# Editing a nanobody against a Microviridae DNA binding protein

The target is a DNA binding protein from unclassified Microviridae.

Target sequence: MRTNIFSVYDSKALCYGVPFFMATVGAAVRAFQDVANDVNSVINRHPMDFVLYKIGEFDDEKGIVESLQPFISLGHGGDFVKPVSGVLKMTEGVK

Starting nanobody, numbered sequentially along the chain: QVQLVESGGGLVQAGDSLRLSCAASGRNFNLYYMGWFRQALGKEREFVAVISFSGRSTYYTDSVKGRFTISRDNAKNTVYLQMNSLKPEDTAVYYCARVLTSRLEDVTSEDDAGYWGQGTQVTVSS

Here is the predicted structure of the unmutated complex.
Amino acid sequence: MRTNIFSVYDSKALCYGVPFFMATVGAAVRAFQDVANDVNSVINRHPMDFVLYKIGEFDDEKGIVESLQPFISLGHGGDFVKPVSGVLKMTEGVK
Amino acid sequence: QVQLVESGGGLVQAGDSLRLSCAASGRNFNLYYMGWFRQALGKEREFVAVISFSGRSTYYTDSVKGRFTISRDNAKNTVYLQMNSLKPEDTAVYYCARVLTSRLEDVTSEDDAGYWGQGTQVTVSS
Repeated sequence: MRTNIFSVYDSKALCYGVPFFMATVGAAVRAFQDVANDVNSVINRHPMDFVLYKIGEFDDEKGIVESLQPFISLGHGGDFVKPVSGVLKMTEGVK
Repeated sequence: QVQLVESGGGLVQAGDSLRLSCAASGRNFNLYYMGWFRQALGKEREFVAVISFSGRSTYYTDSVKGRFTISRDNAKNTVYLQMNSLKPEDTAVYYCARVLTSRLEDVTSEDDAGYWGQGTQVTVSS
């Protein structure tokens, strides 16, 4: 079985984050999107500073890590941050 | 649901060392910048140190440079603050928080952070 390896490139620190493993690309994208939409994250505040990459695969039968070259960009934080909709306030007009 | 729990505070003498820990629960810890802030009695909460995702970029307030070291262990979902050569001026409640600015040198106040722990008291007697 092969497991995907991902990292987030941090353009202000000029480095890649610690690699993490997900069974699918979709799972990694969801995790990144969840953090990008968390108002208490640096990715939410500065979404264009961060890029999610698939950087390799791990083969659990052979114990081999295979690096991709080039890495596959899965998008910037800005690609996943949802625009803040206006708050709909129901004002009571009771008289 | 995320919780940040600080530990390791206590009463020490000037010149002593302490190591603070911040245990984070919840998912995706490796995708959050983390930092330490402190609040002395009657003062605003002030910035102490910040660390990037990988731990390779750090920044400190001037008064602790060379004495304090921030680090992280993403496998344990934990951030540390090693405090050496402690002074009475370091007496405060120390808080762990998520840092919200990617320009680490621009972290100056609690407005640059969110989602606070409950804090741990550090008291340094002369």

All structures and outcomes here come from computational predictions of the binding interface, not from measurements.

## Step 1: Y33→T

Is Y33→T an upgrade over the starting design?

Prediction: Yes, it's an upgrade, and it becomes the current lead.

In the binder's CDR1, Y33 hydrogen-bonds to target D10 and packs against V42 and F50. The smaller threonine only grazes V42, and binder F53 and S102 lose contacts too. These losses don't explain the gain, though the bulky ring may have been an awkward fit.

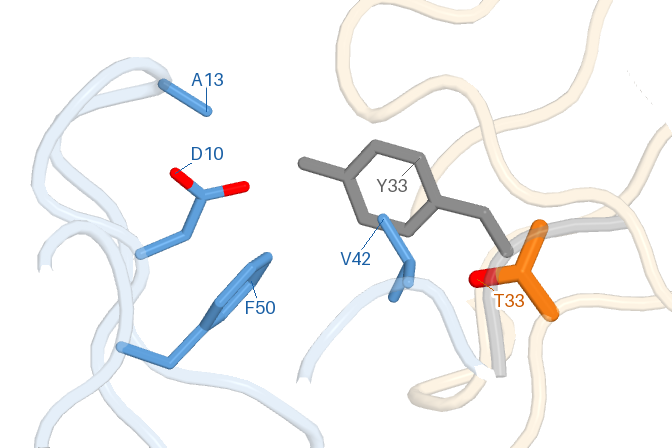
Y33→T beside target D10, A13, V42 and F50, with the old side chain in gray, the new one in orange and target residues in blue. Dashes in these pictures mark polar contacts in a single prediction; the text goes by what most predictions agree on, which may be fewer bonds.

## Step 2: L31→M

If we make L31→M, does binding suffer?

Prediction: No, binding improves, and the edit joins the lead.

The CDR1 leucine touches target F20 and V35. Methionine keeps both and also reaches target V8, A31 and F32, so its long, flexible chain seems to suit this hydrophobic patch. Binder S102 also regains a hydrogen bond to target D49.

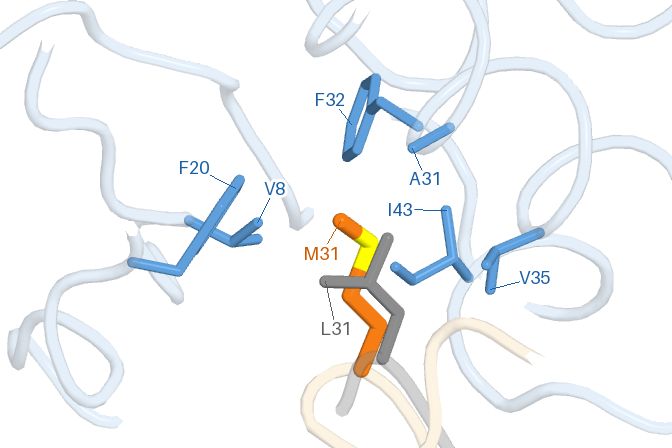
L31→M among target V8, F20, A31, F32 and V35.

## Step 3: N28→K/Y32→H/L100→V

Does N28→K/Y32→H/L100→V make the binder stickier?

Prediction: No, far less sticky. The lead stays.

In the lead's CDR1, N28 rests on target A31 and V35, while Y32 packs against V35, D38 and S41 and hydrogen-bonds to D38. In CDR3, L100 lies against target N40, S41 and R45. The variant cannot be placed confidently. Adding charge beside a hydrophobic patch or shortening either of the other side chains could be responsible.

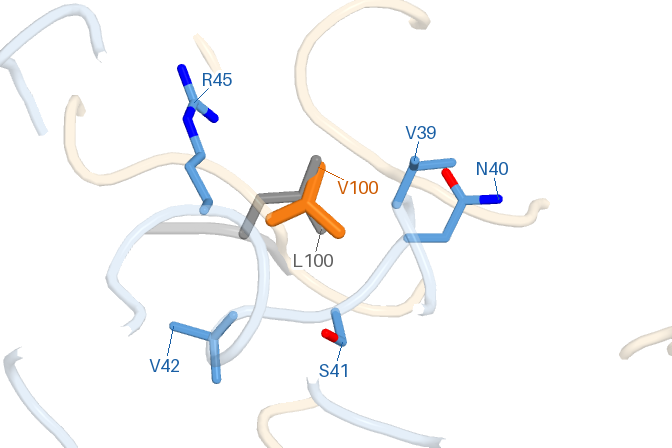
L100→V laid onto the lead's pose, near target N40, S41 and R45.

## Step 4: S57→I

What's the verdict on S57→I: does it help the binder hold on?

Prediction: No, it makes binding worse, so it is dropped.

S57, in CDR2, has no steady contact with the target, and isoleucine merely brushes target A13 and C15. Meanwhile, binder T101 and D106 lose touch with target K95. The added hydrophobic bulk apparently finds little to bury itself against.

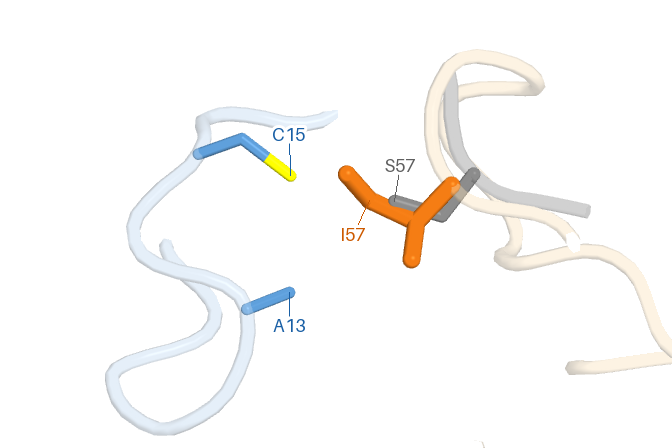
S57→I near target A13 and C15.

## Step 5: N30→L

Is N30→L an upgrade over the current lead?

Prediction: No, it's a downgrade, and the lead is unchanged.

Locally, this CDR1 edit looks reasonable: asparagine skims target F20, whereas leucine packs against the ring. Binder F53 also picks up target D10. But T101 and D106 again lose their contacts with target K95, which may outweigh the local gain.

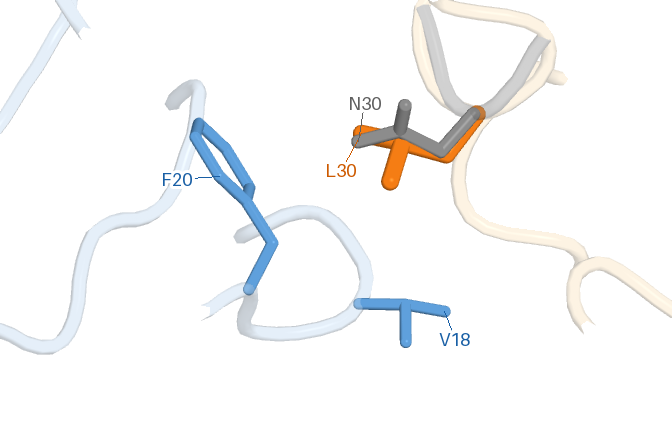
N30→L beside target V18 and F20.

## Step 6: N28→M/N30→L/F53→L

Would binding suffer with N28→M/N30→L/F53→L?

Prediction: No, it would improve. This becomes the current lead.

Binder M28 keeps the asparagine's contacts with target A31 and V35 and extends to F20 and M22, while L30 also settles on F20. In CDR2, L53 holds target V8 and F50 but gives up G17. Binder S102 gains packing against target K12, D49 and F50, and M31 loses target A31.

Wider hydrophobic coverage is a plausible explanation, but no single edit can take the credit. N30→L was unfavorable alone, so its effect may depend on its partners.

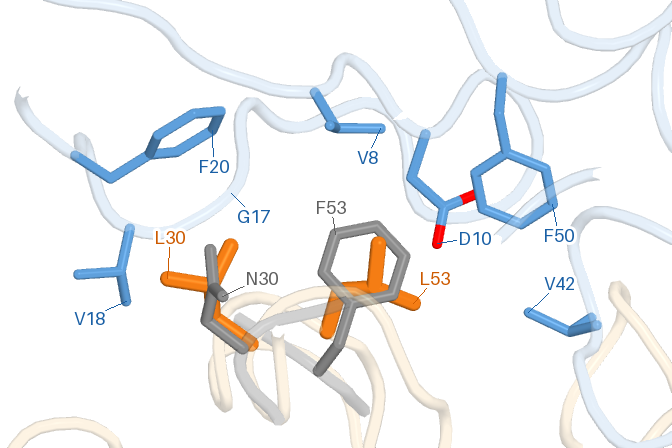
F53→L and N30→L with target V8, G17, F20 and F50.

## Step 7: V99→A/L100→A/S102→G

Is the binder any stickier with V99→A/L100→A/S102→G?

Prediction: No, it is much less sticky, and the edits are discarded.

All three trim CDR3. V99 hardly reaches target V42, but L100 packs against N40, S41 and R45 and makes a backbone hydrogen bond to H46. Binder S102 sits among target K12, H46, D49 and F50, hydrogen-bonding to D49. No reliable pose emerges, perhaps because the loop loses packing and a hydroxyl while becoming more flexible.

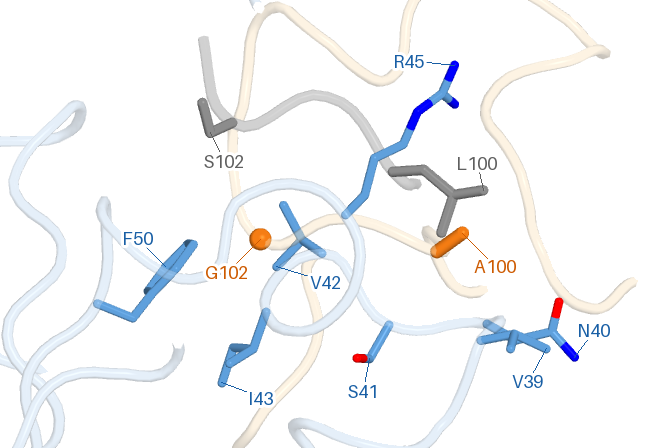
L100→A and S102→G laid onto the lead's pose, near target N40, S41, R45 and F50.

## Step 8: L30→V

How about L30→V: does it make the binder stick better?

Prediction: No, binding stays roughly where it was. The lead keeps L30.

Valine packs against target F20, as leucine does. Elsewhere, binder N74 gains target V18 while S54 loses G17. A smaller hydrophobic side chain seems to be enough here.

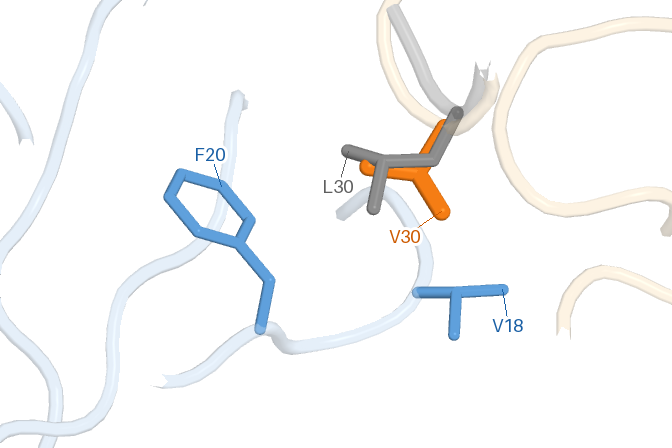
L30→V next to target V18 and F20.

## Step 9: Y32→L

Does Y32→L count as an upgrade?

Prediction: No, it's a large downgrade and is not kept.

The binder's tyrosine offers a ring that packs against target V35, D38 and S41, and a hydroxyl that can hydrogen-bond to D38. Leucine has neither, and the variant has no dependable pose. Hydrophobicity alone appears insufficient for this partly polar site.

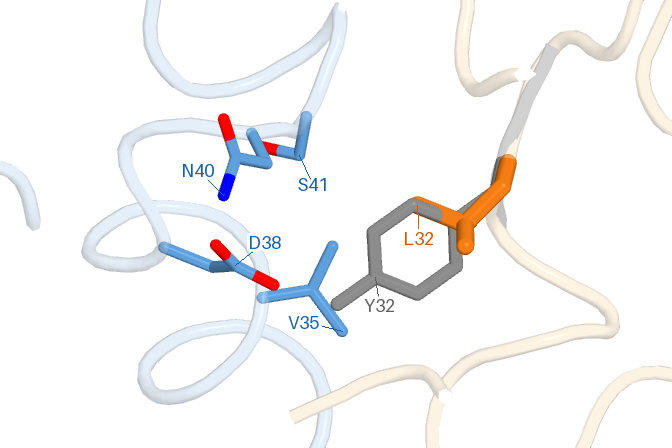
Y32→L laid onto the lead's pose, near target V35, D38, N40 and S41.

## Step 10: T101→G

If we make T101→G, does binding suffer?

Prediction: Yes, badly. The lead keeps T101.

This CDR3 threonine packs against target K95, and with glycine the complex is no longer confidently modelled. Beyond removing that contact, glycine may loosen the backbone between binder L100 and S102, which both sit closely against the target.

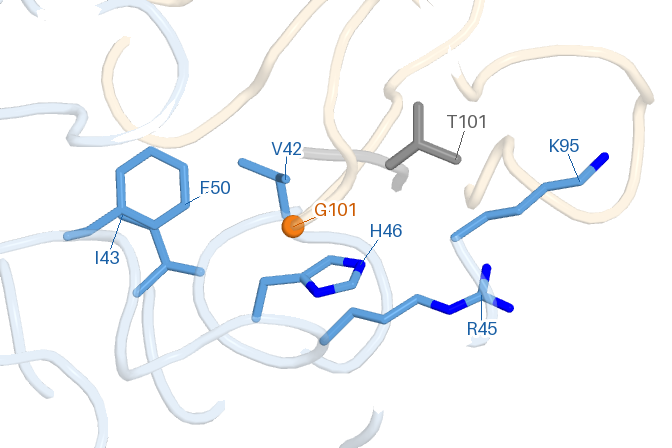
T101→G laid onto the lead's pose, with target R45, H46, F50 and K95.

## Step 11: L30→N/S54→N/Y115→P

Does L30→N/S54→N/Y115→P make the binder stickier?

Prediction: No, far less sticky, so the lead stands.

Binder N30 only grazes target V18 and F20, where leucine packed on F20. In CDR2, N54 keeps target G17, adds V18 and hydrogen-bonds to the backbone of Y16. In CDR3, P115 touches target N40, as the tyrosine did.

Binder S102 gains a backbone hydrogen bond to target H46 but loses packing on K12 and D49, and T33 loses target V42. Weaker packing or a proline-distorted loop may be the cause. The new hydrogen bonds do not rescue the design.

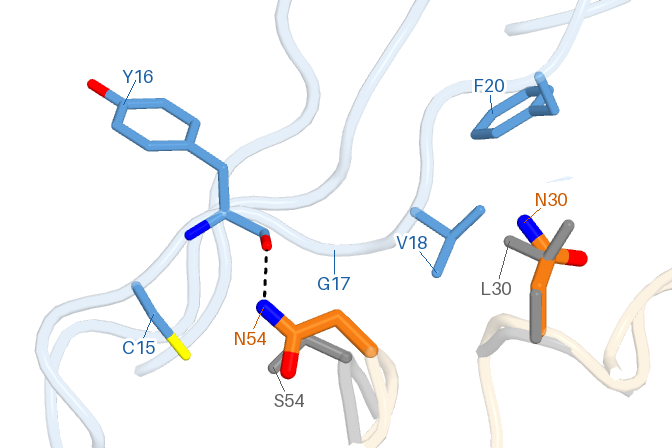
S54→N and L30→N with target Y16, G17, V18 and F20.

## Step 12: M31→L/S57→R/S102→D

What should we expect from M31→L/S57→R/S102→D: a better grip?

Prediction: No, binding gets much worse, and none of these edits is kept.

In the lead, M31 contacts target V8, F20, F32 and V35, S57 just brushes A13, and S102 hydrogen-bonds to D49. The variant yields no trustworthy pose. Aspartate at 102 is a natural suspect, since it would put a negative charge beside target D49, but it is not tested alone.

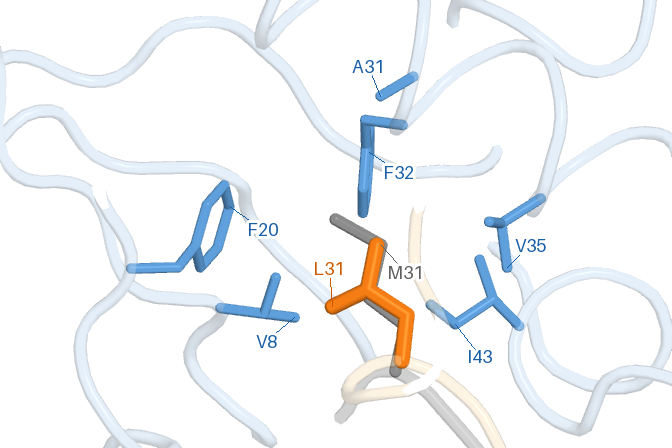
M31→L with target V8, F20, F32 and V35.

## Step 13: M31→L/S57→I/T101→V

Is M31→L/S57→I/T101→V an upgrade over the current lead?

Prediction: No, it's a sideways move, and the lead stays.

Binder L31 retains target V8 and V35 but not F20 or F32, while I57 skims A13 and C15. V101 packs against target K95 just as threonine does. Binder L53 loses target V8, and S102 loses its packing on D49.

Valine resembles threonine in shape, which suggests that position 101 needs that shape more than a hydroxyl. Leucine at 31 is tolerable in this company, so it probably does not explain step 12 by itself.

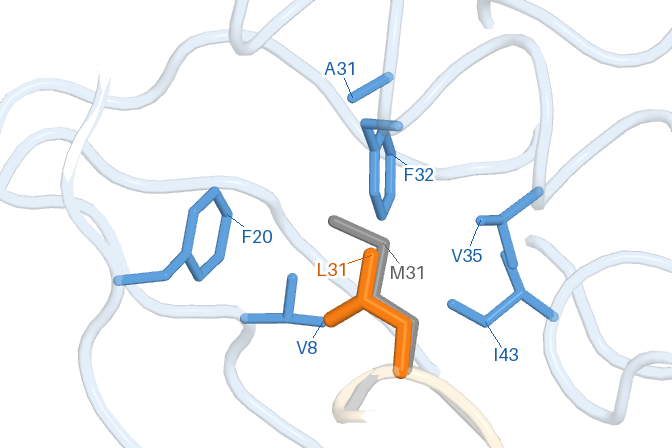
M31→L among target V8, F20, A31, F32 and V35.

## Step 14: Y32→V

Would Y32→V hurt binding?

Prediction: Yes, binding would suffer greatly. The lead keeps Y32.

Valine is shorter still than the leucine of step 9, and again there is no convincing pose. It probably cannot span target V35, D38 and S41 as tyrosine does, and its side chain cannot hydrogen-bond to D38.

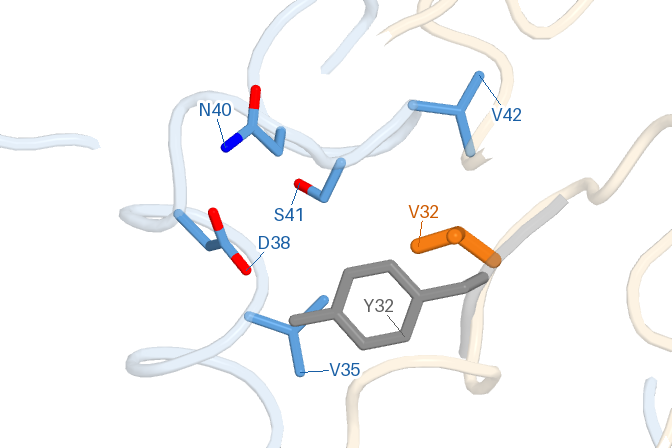
Y32→V laid onto the lead's pose, near target V35, D38 and S41.

## Step 15: Y32→F

Does Y32→F give a stickier binder?

Prediction: No, a far less sticky one, which is set aside.

Phenylalanine preserves the ring that lies against target V35, D38 and S41, removing only the hydroxyl. Even so, the binder cannot be placed with confidence. This is the cleanest hint that the hydrogen bond to target D38 matters.

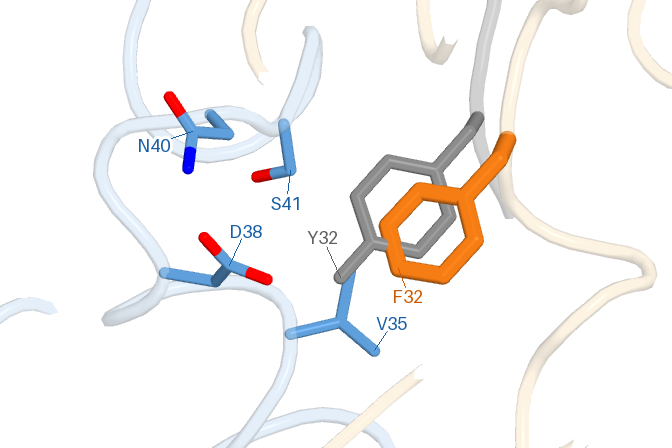
Y32→F beside target V35, D38, N40 and S41.

## Step 16: Y32→M/L100→V/D106→E

What's the call on Y32→M/L100→V/D106→E: does the binder stick better?

Prediction: No, binding is much worse. The lead is unchanged.

Methionine cannot reproduce the tyrosine's hydrogen bond to target D38. In CDR3, valine shortens the side chain lying on target N40, S41 and R45, and glutamate lengthens one that touches K95. The pose is uncertain. Losing Y32 could be enough to explain this, so we learn little about the other edits.

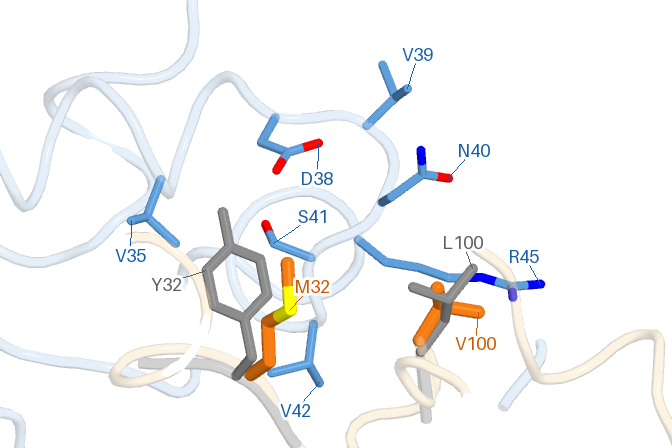
L100→V and Y32→M laid onto the lead's pose, near target V35, D38, N40, S41 and R45.

## Step 17: M28→L/M31→L/L53→W

Is M28→L/M31→L/L53→W an upgrade?

Prediction: No, it's a steep downgrade and is not carried forward.

The lead's two methionines together cover target V8, F20, M22, A31, F32 and V35, while L53 fits against V8 and F50. No credible pose is found for the variant. Tryptophan may crowd its site, or the paired leucines may lack reach. This step cannot separate those possibilities.

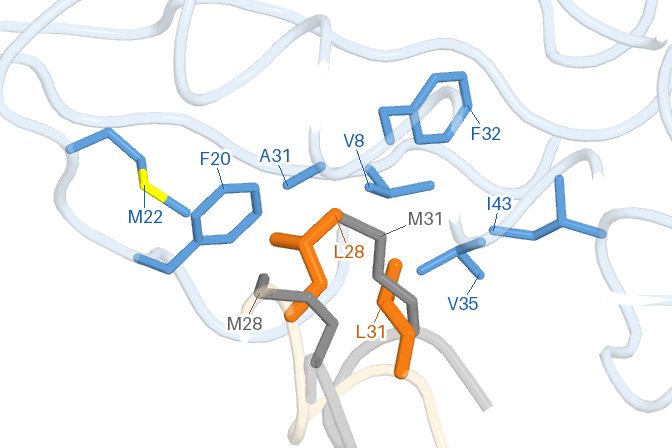
M31→L and M28→L with target V8, F20, M22, A31, F32 and V35.

## Step 18: M31→V

If we make M31→V, does binding suffer?

Prediction: Yes, severely. The lead keeps M31.

With valine in place of the methionine that reaches target V8, F20, F32 and V35, the modelled pose becomes unreliable. Methionine and leucine both support a pose here, so valine is probably too short, or branches too near the backbone.

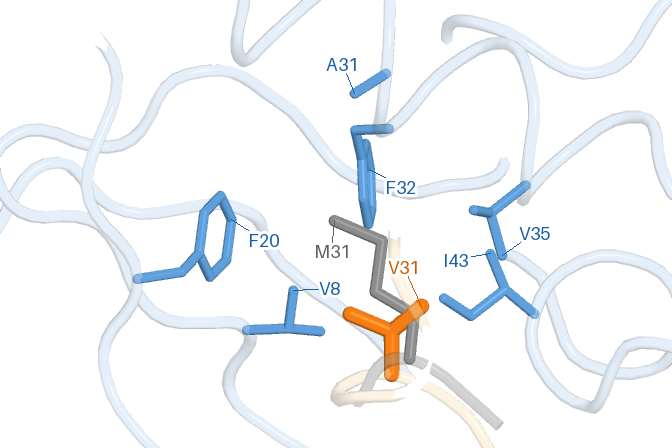
M31→V with target V8, F20, F32 and V35.

## What this target wants from a binder

The best design overall is the lead from step 6, carrying N28→M/N30→L/L31→M/Y33→T/F53→L. It is predicted to bind far better than the start, with moderate confidence in its modelled interface.

Final sequence: QVQLVESGGGLVQAGDSLRLSCAASGRMFLMYTMGWFRQALGKEREFVAVISLSGRSTYYTDSVKGRFTISRDNAKNTVYLQMNSLKPEDTAVYYCARVLTSRLEDVTSEDDAGYWGQGTQVTVSS

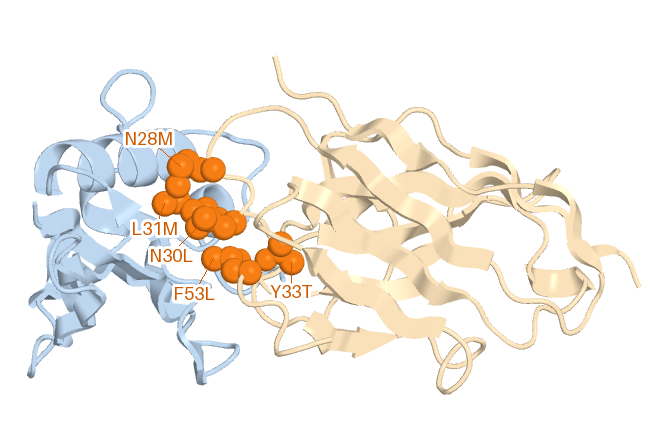
The whole final complex, with the target in pale blue, the binder in pale orange and side chains that differ from the start as orange spheres.

The predictions favor hydrophobic coverage of the target patch formed by V8, F20, M22, A31, F32 and V35. Methionine suits binder position 31, and leucine or valine suits 30. Methionine at 28 and leucine at 53, the latter against target V8 and F50, belong to a favorable combination but were not tested individually. At 33, threonine is preferred to tyrosine.

On the polar side, the predictions favor keeping binder Y32, whose hydroxyl meets target D38. Every variant that replaces it fares far worse. Binder R98 also forms a salt bridge with D38, as R27 does with target D34 and D112 with target K95, though none of these was edited. In CDR3, the favored pattern is leucine at 100 against target N40, S41 and R45, a small branched residue at 101, and serine at 102 hydrogen-bonding to target D49. The evidence for 100 and 102 comes only from combined edits.

The clearest things to avoid, according to the predictions, are losing the Y32 hydroxyl, shortening position 31 to valine and putting glycine at 101. Extra bulk at 57 shows no benefit, and a new contact is worth judging alongside what the rest of the interface gives up.